Designing a minibinder against a bacterial DUF3775 protein

A tryptophan, the only one in the target chain, sits in a helix with an arginine one turn along and a tyrosine in the loop beyond. The target is a bacterial DUF3775 domain-containing protein, or possibly one domain of it, and the binder is a 72-residue minibinder with two helices.

Target sequence: MLEISPAKVVHIIYQSREGGMAERELHAFIRGLNEDEQAHLVALAWVGRGVYEAEDFEEAVATAFAERSAPTDEYLMGMPHLAENLEAGLDAMGVDVSAVEDDFLRDH

Starting binder sequence: MSRRELIREVRRLAEAIVAELMDLRREFRELERRGELSPDEADEKIEQVPDPIEVVIITSARARRELARAAR

Co-folded model of the target and the binder:
């Protein structure tokens, strides 16, 4: 079960693709997430990167909590291919990413 | 050096490594922001550097394996 809503993850995906001027807003958005949401976000990125399999998601979350040596926003925004990793992570966890993205685009 | 001191030192080294790797990433992102690297070029450079937290994950896995081995 994801503690971070797929809608928030899609928001991050689209903001990360904007680059440049949206950078400050994305930093603030990620810093505004609670600790559970931040850990799940990192775990999703790791599943998308292939560091953890989807079935090991809870272990990835536990690792994200244990290894908080860098702020989540700085870590993720420096990660290459963040948007692609988050999409792949959502997909691996069984989320209908296209549906969530369609809802996001309709509301914006 | 005691076991507790060794664990503290390993933790300190891991934190220092994370900080250094984060600094390298920050430098490449800054070059991208200034237009000196394209987004693809910055990603390529950053991919050549170990991920700050994956390094810690790998180190922890090695430590767990060594402890299991010593327990046999």

Every complex described here is a computed model, and every binding outcome is a prediction drawn from it rather than a measurement. Each step alters the parent sequence, meaning the best binder so far, and is compared with it. All changes are made in the binder.

Step 1. Problem: The starting binder cannot be placed reliably on the target, so its residues have no known partners. What happens on changing methionine 22 to glutamate in helix 1 and arginine 64 to tyrosine in helix 2? Solution: Computed binding goes down, and the parent sequence stays. The pair makes the binder more negative, but its placement remains uncertain and neither change can be singled out.

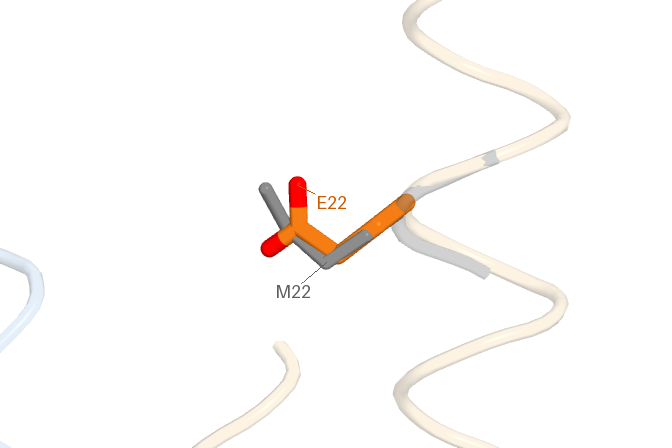
Methionine 22 to glutamate is shown with the old binder laid onto the new pose, the old side chain gray and the new one orange, with no target residue (blue in close-ups) near enough to draw. In every panel, a dashed line is a polar contact in that particular model; the discussion ignores those that don't recur across predictions.

Step 2. Problem: The binder's Arg26 and Arg29 lie about a turn apart in helix 1, without established contacts. What comes of changing arginine 26 to leucine and arginine 29 to glutamate? Solution: The variant is predicted to bind worse and is dropped. Two positive charges are gone and a negative one is added, but there is no dependable interface to explain the loss.

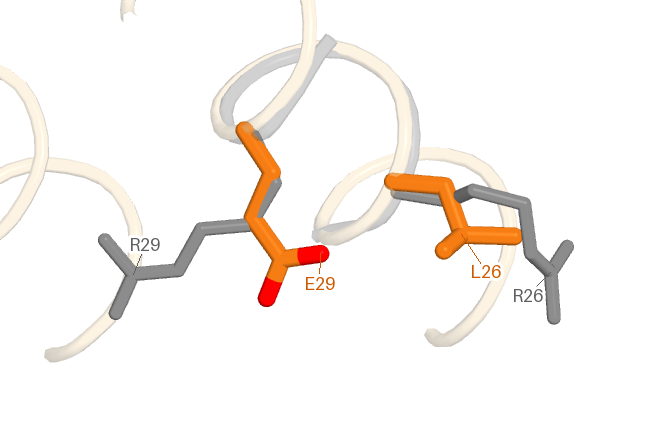
Arginine 26 to leucine and arginine 29 to glutamate appear with the old binder overlaid on the new pose and no target residue in range.

Step 3. Problem: No partner can be assigned to the binder's Ala19, in helix 1. How does the change of alanine 19 to leucine fare? Solution: Computed binding stays about level, so alanine is retained. The larger hydrophobic side chain does not settle the binder into a definite position.

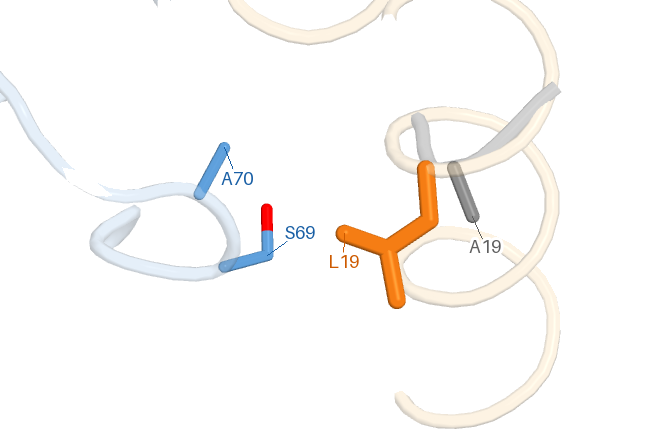
Alanine 19 to leucine is shown with the target's Ser69 and Ala70.

Step 4. Problem: In helix 2, the binder's Ile53 has no trustworthy contacts. What does changing isoleucine 53 to arginine do? Solution: The modelled interaction gets weaker, and isoleucine stays. A charged group is costly to bury where a hydrocarbon would fit, though with the complex unresolved that is only a possible reason.

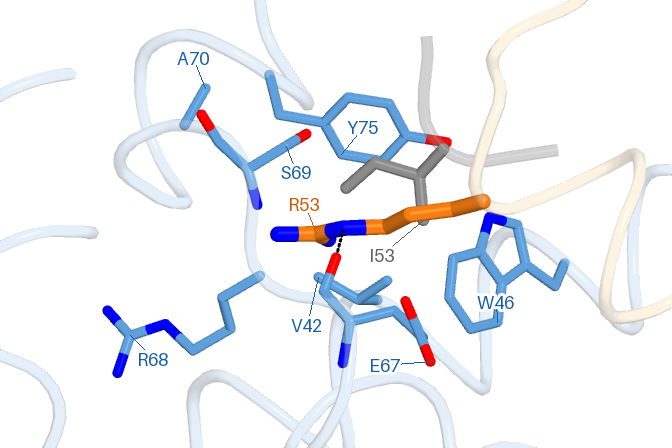
Isoleucine 53 to arginine is shown among target residues including Trp46, Glu67, Arg68 and Tyr75.

Step 5. Problem: What the binder's Val18 touches from helix 1 is unknown. Does changing valine 18 to alanine matter? Solution: The variant is predicted to bind about as well, and the parent sequence stands. Alanine is smaller and generally suits a helix better, but no clear binding mode emerges.

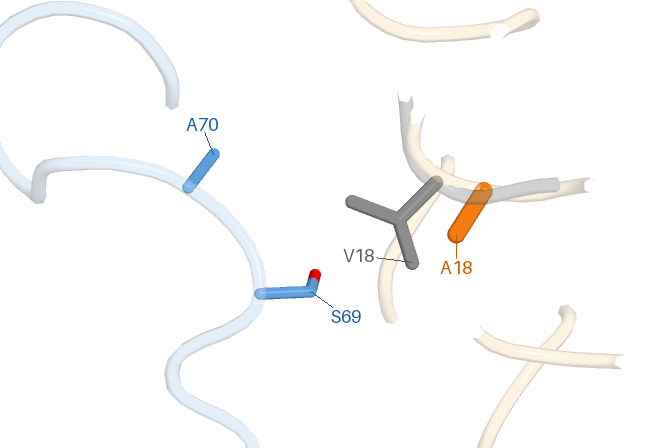
Valine 18 to alanine appears beside the target's Ser69 and Ala70.

Step 6. Problem: The binder's Glu47, in helix 2, has no defined partner. What follows from changing glutamate 47 to leucine? Solution: Computed binding goes down, and the change is discarded. An acidic side chain may suit this position better than a hydrophobic one, although this model offers no reliable contacts to confirm it.

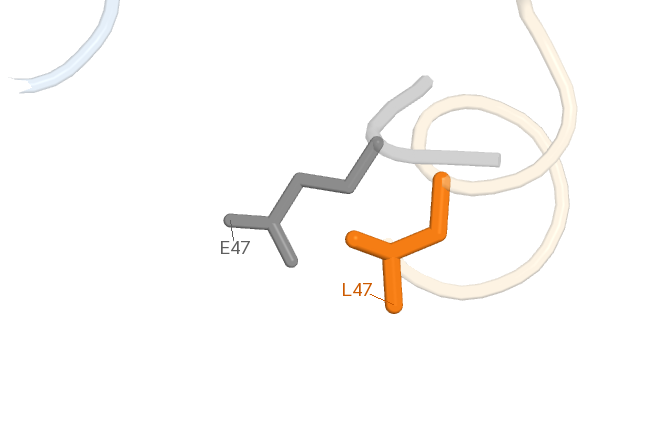
Glutamate 47 to leucine is shown with the old binder superposed on the new pose and no target residue close enough to draw.

Step 7. Problem: Contacts are uncertain for the binder's Glu15 and Arg25, both in helix 1. What is the effect of changing glutamate 15 to lysine and arginine 25 to glycine? Solution: This design is predicted to bind worse and is set aside. Its placement is still doubtful. Glycine may loosen the helix, but its effect cannot be separated from that of the charge reversal.

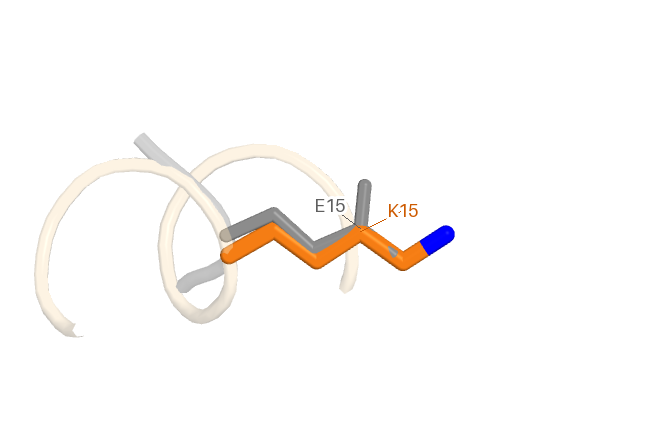
Glutamate 15 to lysine appears with the old binder laid onto the new pose and no target residue nearby.

Step 8. Problem: The binder's Pro52 sits in helix 2 with no identifiable target neighbour. How does the design respond to changing proline 52 to methionine? Solution: The modelled interaction gets weaker, so proline remains. A flexible side chain replaces a rigid ring, but no credible contacts account for the result.

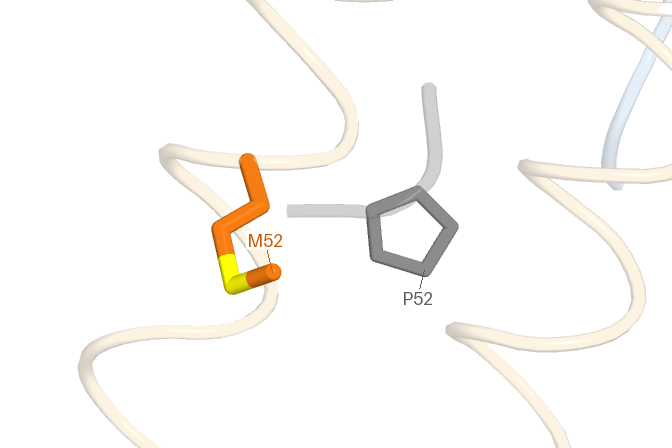
Proline 52 to methionine is shown with the old binder overlaid on the new pose and no target residue in range.

Step 9. Problem: The binder's Arg25, in helix 1, lacks an assigned partner. What if the only change is arginine 25 to tyrosine? Solution: Computed binding goes down, and arginine is kept. The complex remains ill defined. Both variants lacking this arginine lose ground, which suggests that its charge or reach is useful.

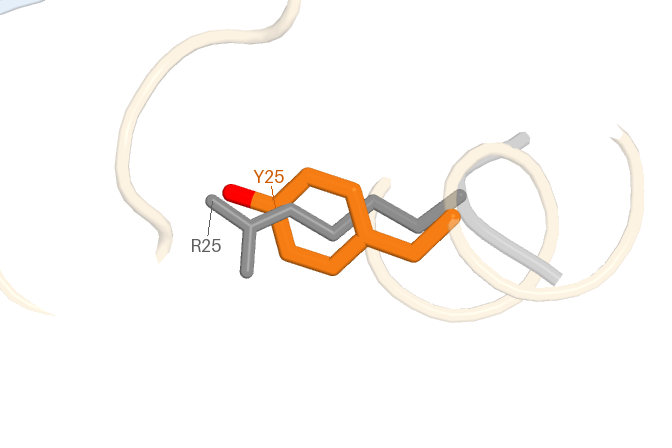
Arginine 25 to tyrosine appears with the old binder superposed on the new pose and no target residue near enough to draw.

Step 10. Problem: Nothing firm is known about the contacts of the binder's Ile57, in helix 2. What results from changing isoleucine 57 to valine? Solution: The modelled interaction is about as strong as before, and the parent sequence stays. Valine keeps the branched hydrophobic shape with one carbon fewer, and the binder's position is no clearer.

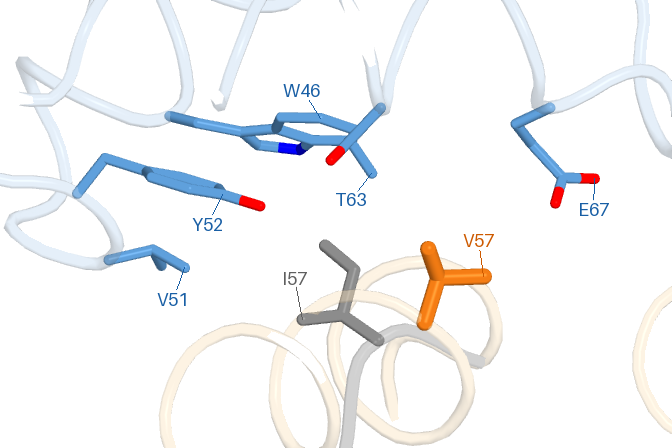
Isoleucine 57 to valine is shown with the target's Trp46, Val51, Tyr52, Thr63 and Glu67.

Step 11. Problem: The binder's Glu47 and Pro50, in helix 2, have no established contacts. What happens on changing glutamate 47 to aspartate and proline 50 to tyrosine? Solution: The design is predicted to bind far better and becomes the parent sequence. It now takes a definite position, with its Asp47 forming a salt bridge to the target's Arg49. Its Tyr50 lies against the target's Tyr75, Gly78, Met79 and Pro80, and hydrogen bonds to the backbone of Tyr75 and Met79. Tyrosine plausibly suits this junction of helix and loop because its ring covers nonpolar surface while its hydroxyl reaches exposed backbone. Losing proline may also steady the binder's helix. Since the changes come together, neither earns the credit alone.

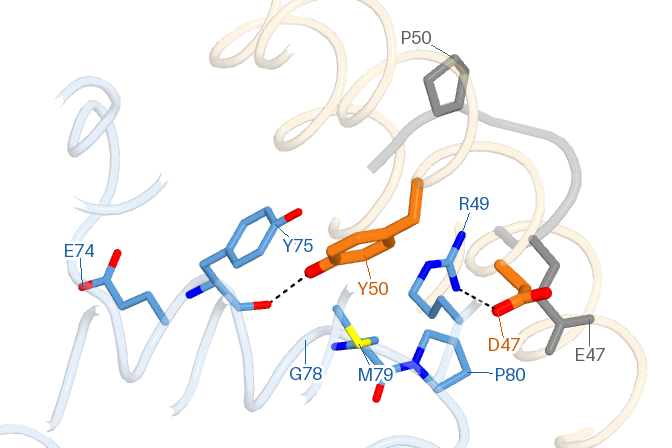
Glutamate 47 to aspartate and proline 50 to tyrosine are shown, with the old binder laid onto the new pose, beside the target's Arg49, Glu74, Tyr75, Gly78, Met79 and Pro80.

Step 12. Problem: The binder's Ala61, in helix 2, rests against the target's Glu67. How does the change of alanine 61 to valine fare? Solution: Computed binding goes up, and valine is carried forward. It nestles against the target's Thr63 and Ala66, whose small side chains probably leave room that valine fills better. Elsewhere, the binder's Arg65 trades a salt bridge with the target's Glu59 for a hydrogen bond to the target backbone at Ala62. The binder's Glu15 also comes near the target's Glu67, a possible source of repulsion.

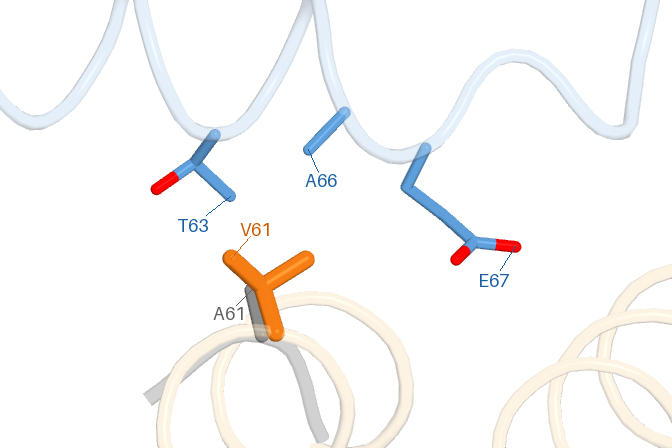
Alanine 61 to valine appears with the target's Thr63, Ala66 and Glu67.

Step 13. Problem: From helix 1, the binder's Arg11 only grazes the target's Ala66. What does changing arginine 11 to lysine do? Solution: Computed binding is essentially unchanged, so arginine stays. Lysine brushes the same alanine and carries the same charge, which probably makes the two interchangeable at this edge of the interface.

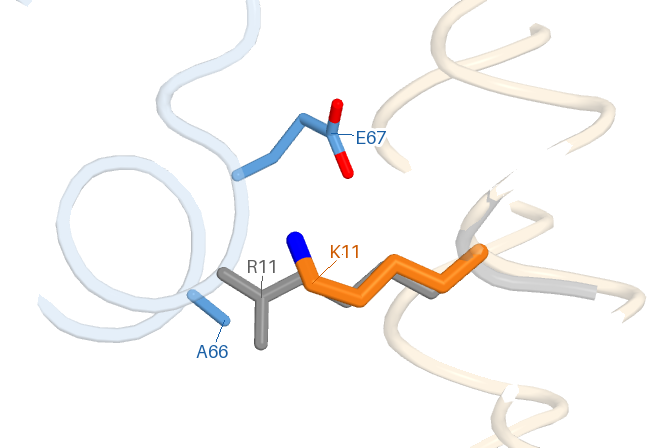
Arginine 11 to lysine is shown near the target's Ala66 and Glu67.

Step 14. Problem: The binder's Glu54, in helix 2, lies against the target's Trp46, Arg49 and Val51 and forms a salt bridge with that arginine. What comes of changing glutamate 54 to methionine? Solution: The modelled interaction gets weaker, and glutamate is retained. Methionine touches the same residues but cannot make the salt bridge. The likely lesson is that this spot needs a negative charge despite its partly hydrophobic lining.

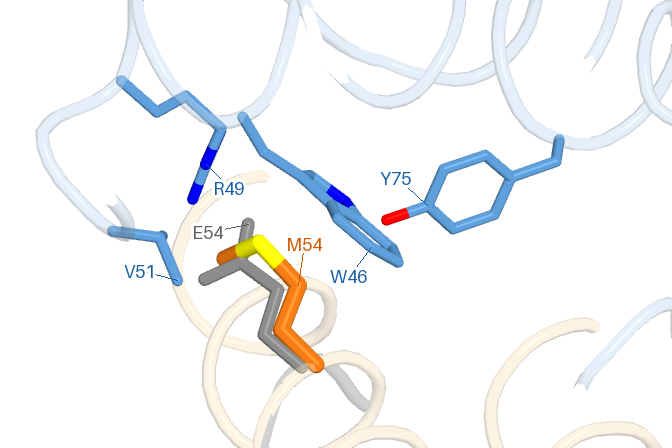
Glutamate 54 to methionine appears among the target's Trp46, Arg49, Val51 and Tyr75.

Step 15. Problem: The binder's Pro52, in helix 2, makes no lasting contact with the target. What is the effect of changing proline 52 to alanine? Solution: The variant is predicted to bind better and takes over as the parent sequence. Alanine has no consistent partner either, so contacts do not explain the gain. It may favor a more regular helix between the binder's Tyr50 and Glu54. Removing proline is not always enough, however: methionine here lowers computed binding in step 8, so side-chain size or the intervening changes may matter.

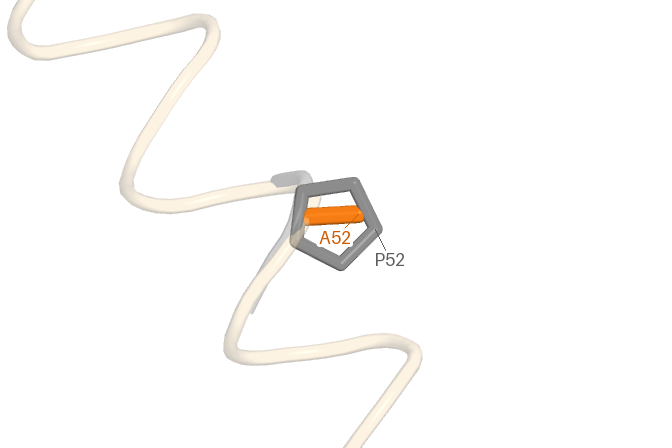
Proline 52 to alanine is shown with no target residue close enough to draw.

Step 16. Problem: In helix 2, the binder's Ile58 leans on the target's Tyr52, while the binder's Arg65 now just skims the target's Glu59, Ala62 and Thr63. What follows from changing isoleucine 58 to serine and arginine 65 to leucine? Solution: Computed binding goes down, and both changes are dropped. Ser58 makes only faint contact with the target's Tyr52 and Thr63, and Leu65 finds no regular partner. A new contact between the binder's Val18 and the target's Ser69 does not compensate. Lost hydrophobic cover on Tyr52 is a plausible cause, though the two changes are not tested apart.

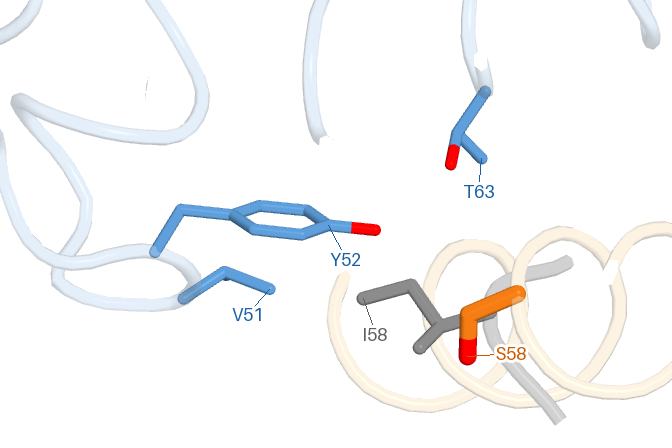
Isoleucine 58 to serine appears with the target's Val51, Tyr52 and Thr63.

Step 17. Problem: In the current parent sequence, Arg11 of helix 1 lightly brushes the target's Glu67. How does arginine 11 to lysine fare in this setting? Solution: The modelled interaction holds about steady, and the change is not adopted. Lysine makes glancing contact with the target's Ala66 and Glu67, again suggesting a peripheral position that accepts either basic residue.

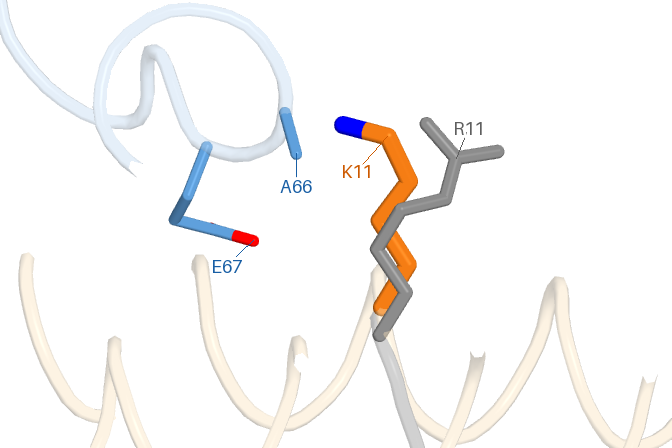
Arginine 11 to lysine is shown alongside the target's Ala66 and Glu67.

Step 18. Problem: In helix 1, the binder's Glu15 touches the target's Ser69 and lies near the similarly charged Glu67, while the binder's Met22 rests on the target's Tyr75. What results from changing glutamate 15 to asparagine and methionine 22 to valine? Solution: The design is predicted to bind worse, leaving the parent sequence in place. Asn15 keeps the serine contact without the close pairing of negative charges, but Val22 no longer holds against the tyrosine. Losing methionine's reach may outweigh any relief from repulsion, and both new residues are also poorer helix formers.

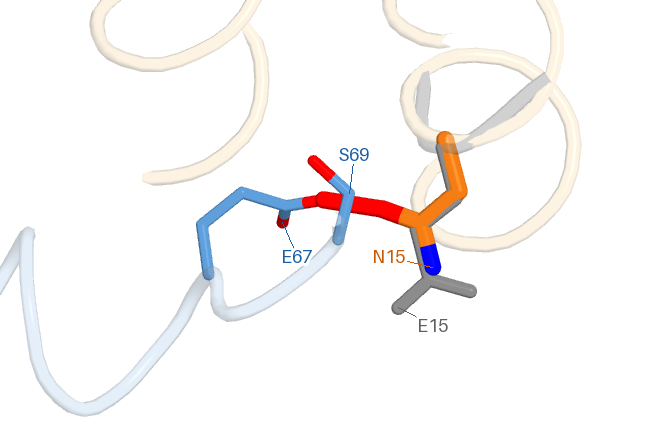
Glutamate 15 to asparagine appears with the target's Glu67 and Ser69.

Step 19. Problem: In helix 2, the binder's Glu54 forms a salt bridge with the target's Arg49 and touches Trp46 and Val51, while the binder's Val61 meets the target's Thr63 and Ala66. What happens on changing glutamate 54 to lysine and valine 61 to alanine? Solution: Computed binding goes down sharply, and the variant is rejected. The binder can no longer be placed reliably. Lysine would face the positive Arg49, and alanine undoes the change from step 12. Both probably contribute, in unknown shares.

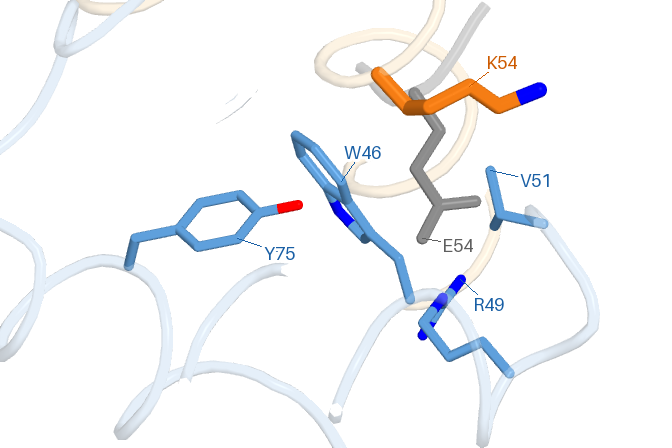
Glutamate 54 to lysine is shown with the target's Trp46, Arg49, Val51 and Tyr75.

The best design overall is the one from step 15. It carries glutamate 47 to aspartate, proline 50 to tyrosine, proline 52 to alanine and alanine 61 to valine. Its interface is modelled with confidence, and it is predicted to bind far better than the starting binder.

Final binder sequence: MSRRELIREVRRLAEAIVAELMDLRREFRELERRGELSPDEADEKIDQVYDAIEVVIITSVRARRELARAAR

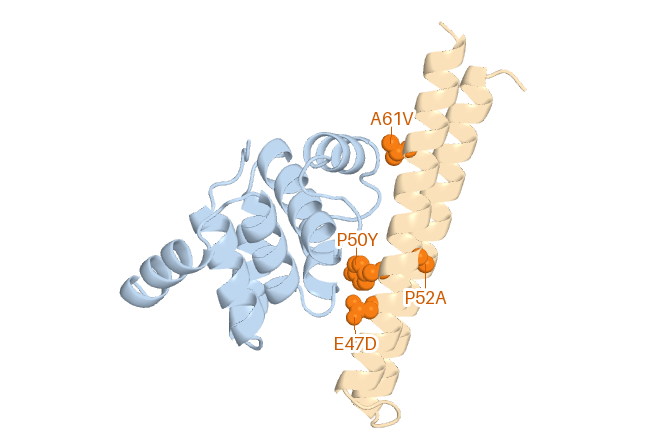
The whole final complex is shown with the target pale blue, the binder pale orange and the side chains that differ from the start as orange spheres.

The predictions favor a binder whose second helix surrounds the target's Arg49 with acidic side chains. The binder's Asp47, Asp51 and Glu54 all form salt bridges with it, and the evidence is most direct for Glu54. They also favor tyrosine at binder position 50, introduced together with Asp47, to cover the target's Tyr75, Gly78, Met79 and Pro80 and bond to the backbone there.

Hydrophobic side chains carry much of the remaining modelled interface. The binder's Met22 and Ile53 meet the target's Tyr75, and its Ile46, Ile57 and Ile58 meet the target's Pro80, Trp46 and Tyr52 respectively. Valine is preferred to alanine at binder position 61, and alanine to proline at the noncontacting position 52. Around these, the binder's Arg25 hydrogen bonds to the target backbone at Glu74, while its Arg62 and Arg64 pair with the target's Glu59 and Glu67.

The predictions argue against removing the negative charge at binder position 54. On the weaker evidence of paired changes or uncertain placements, they also discourage a positive charge at 53 or 54, shorter side chains at 22 and 58, leucine at 47, and the loss of arginine at 25.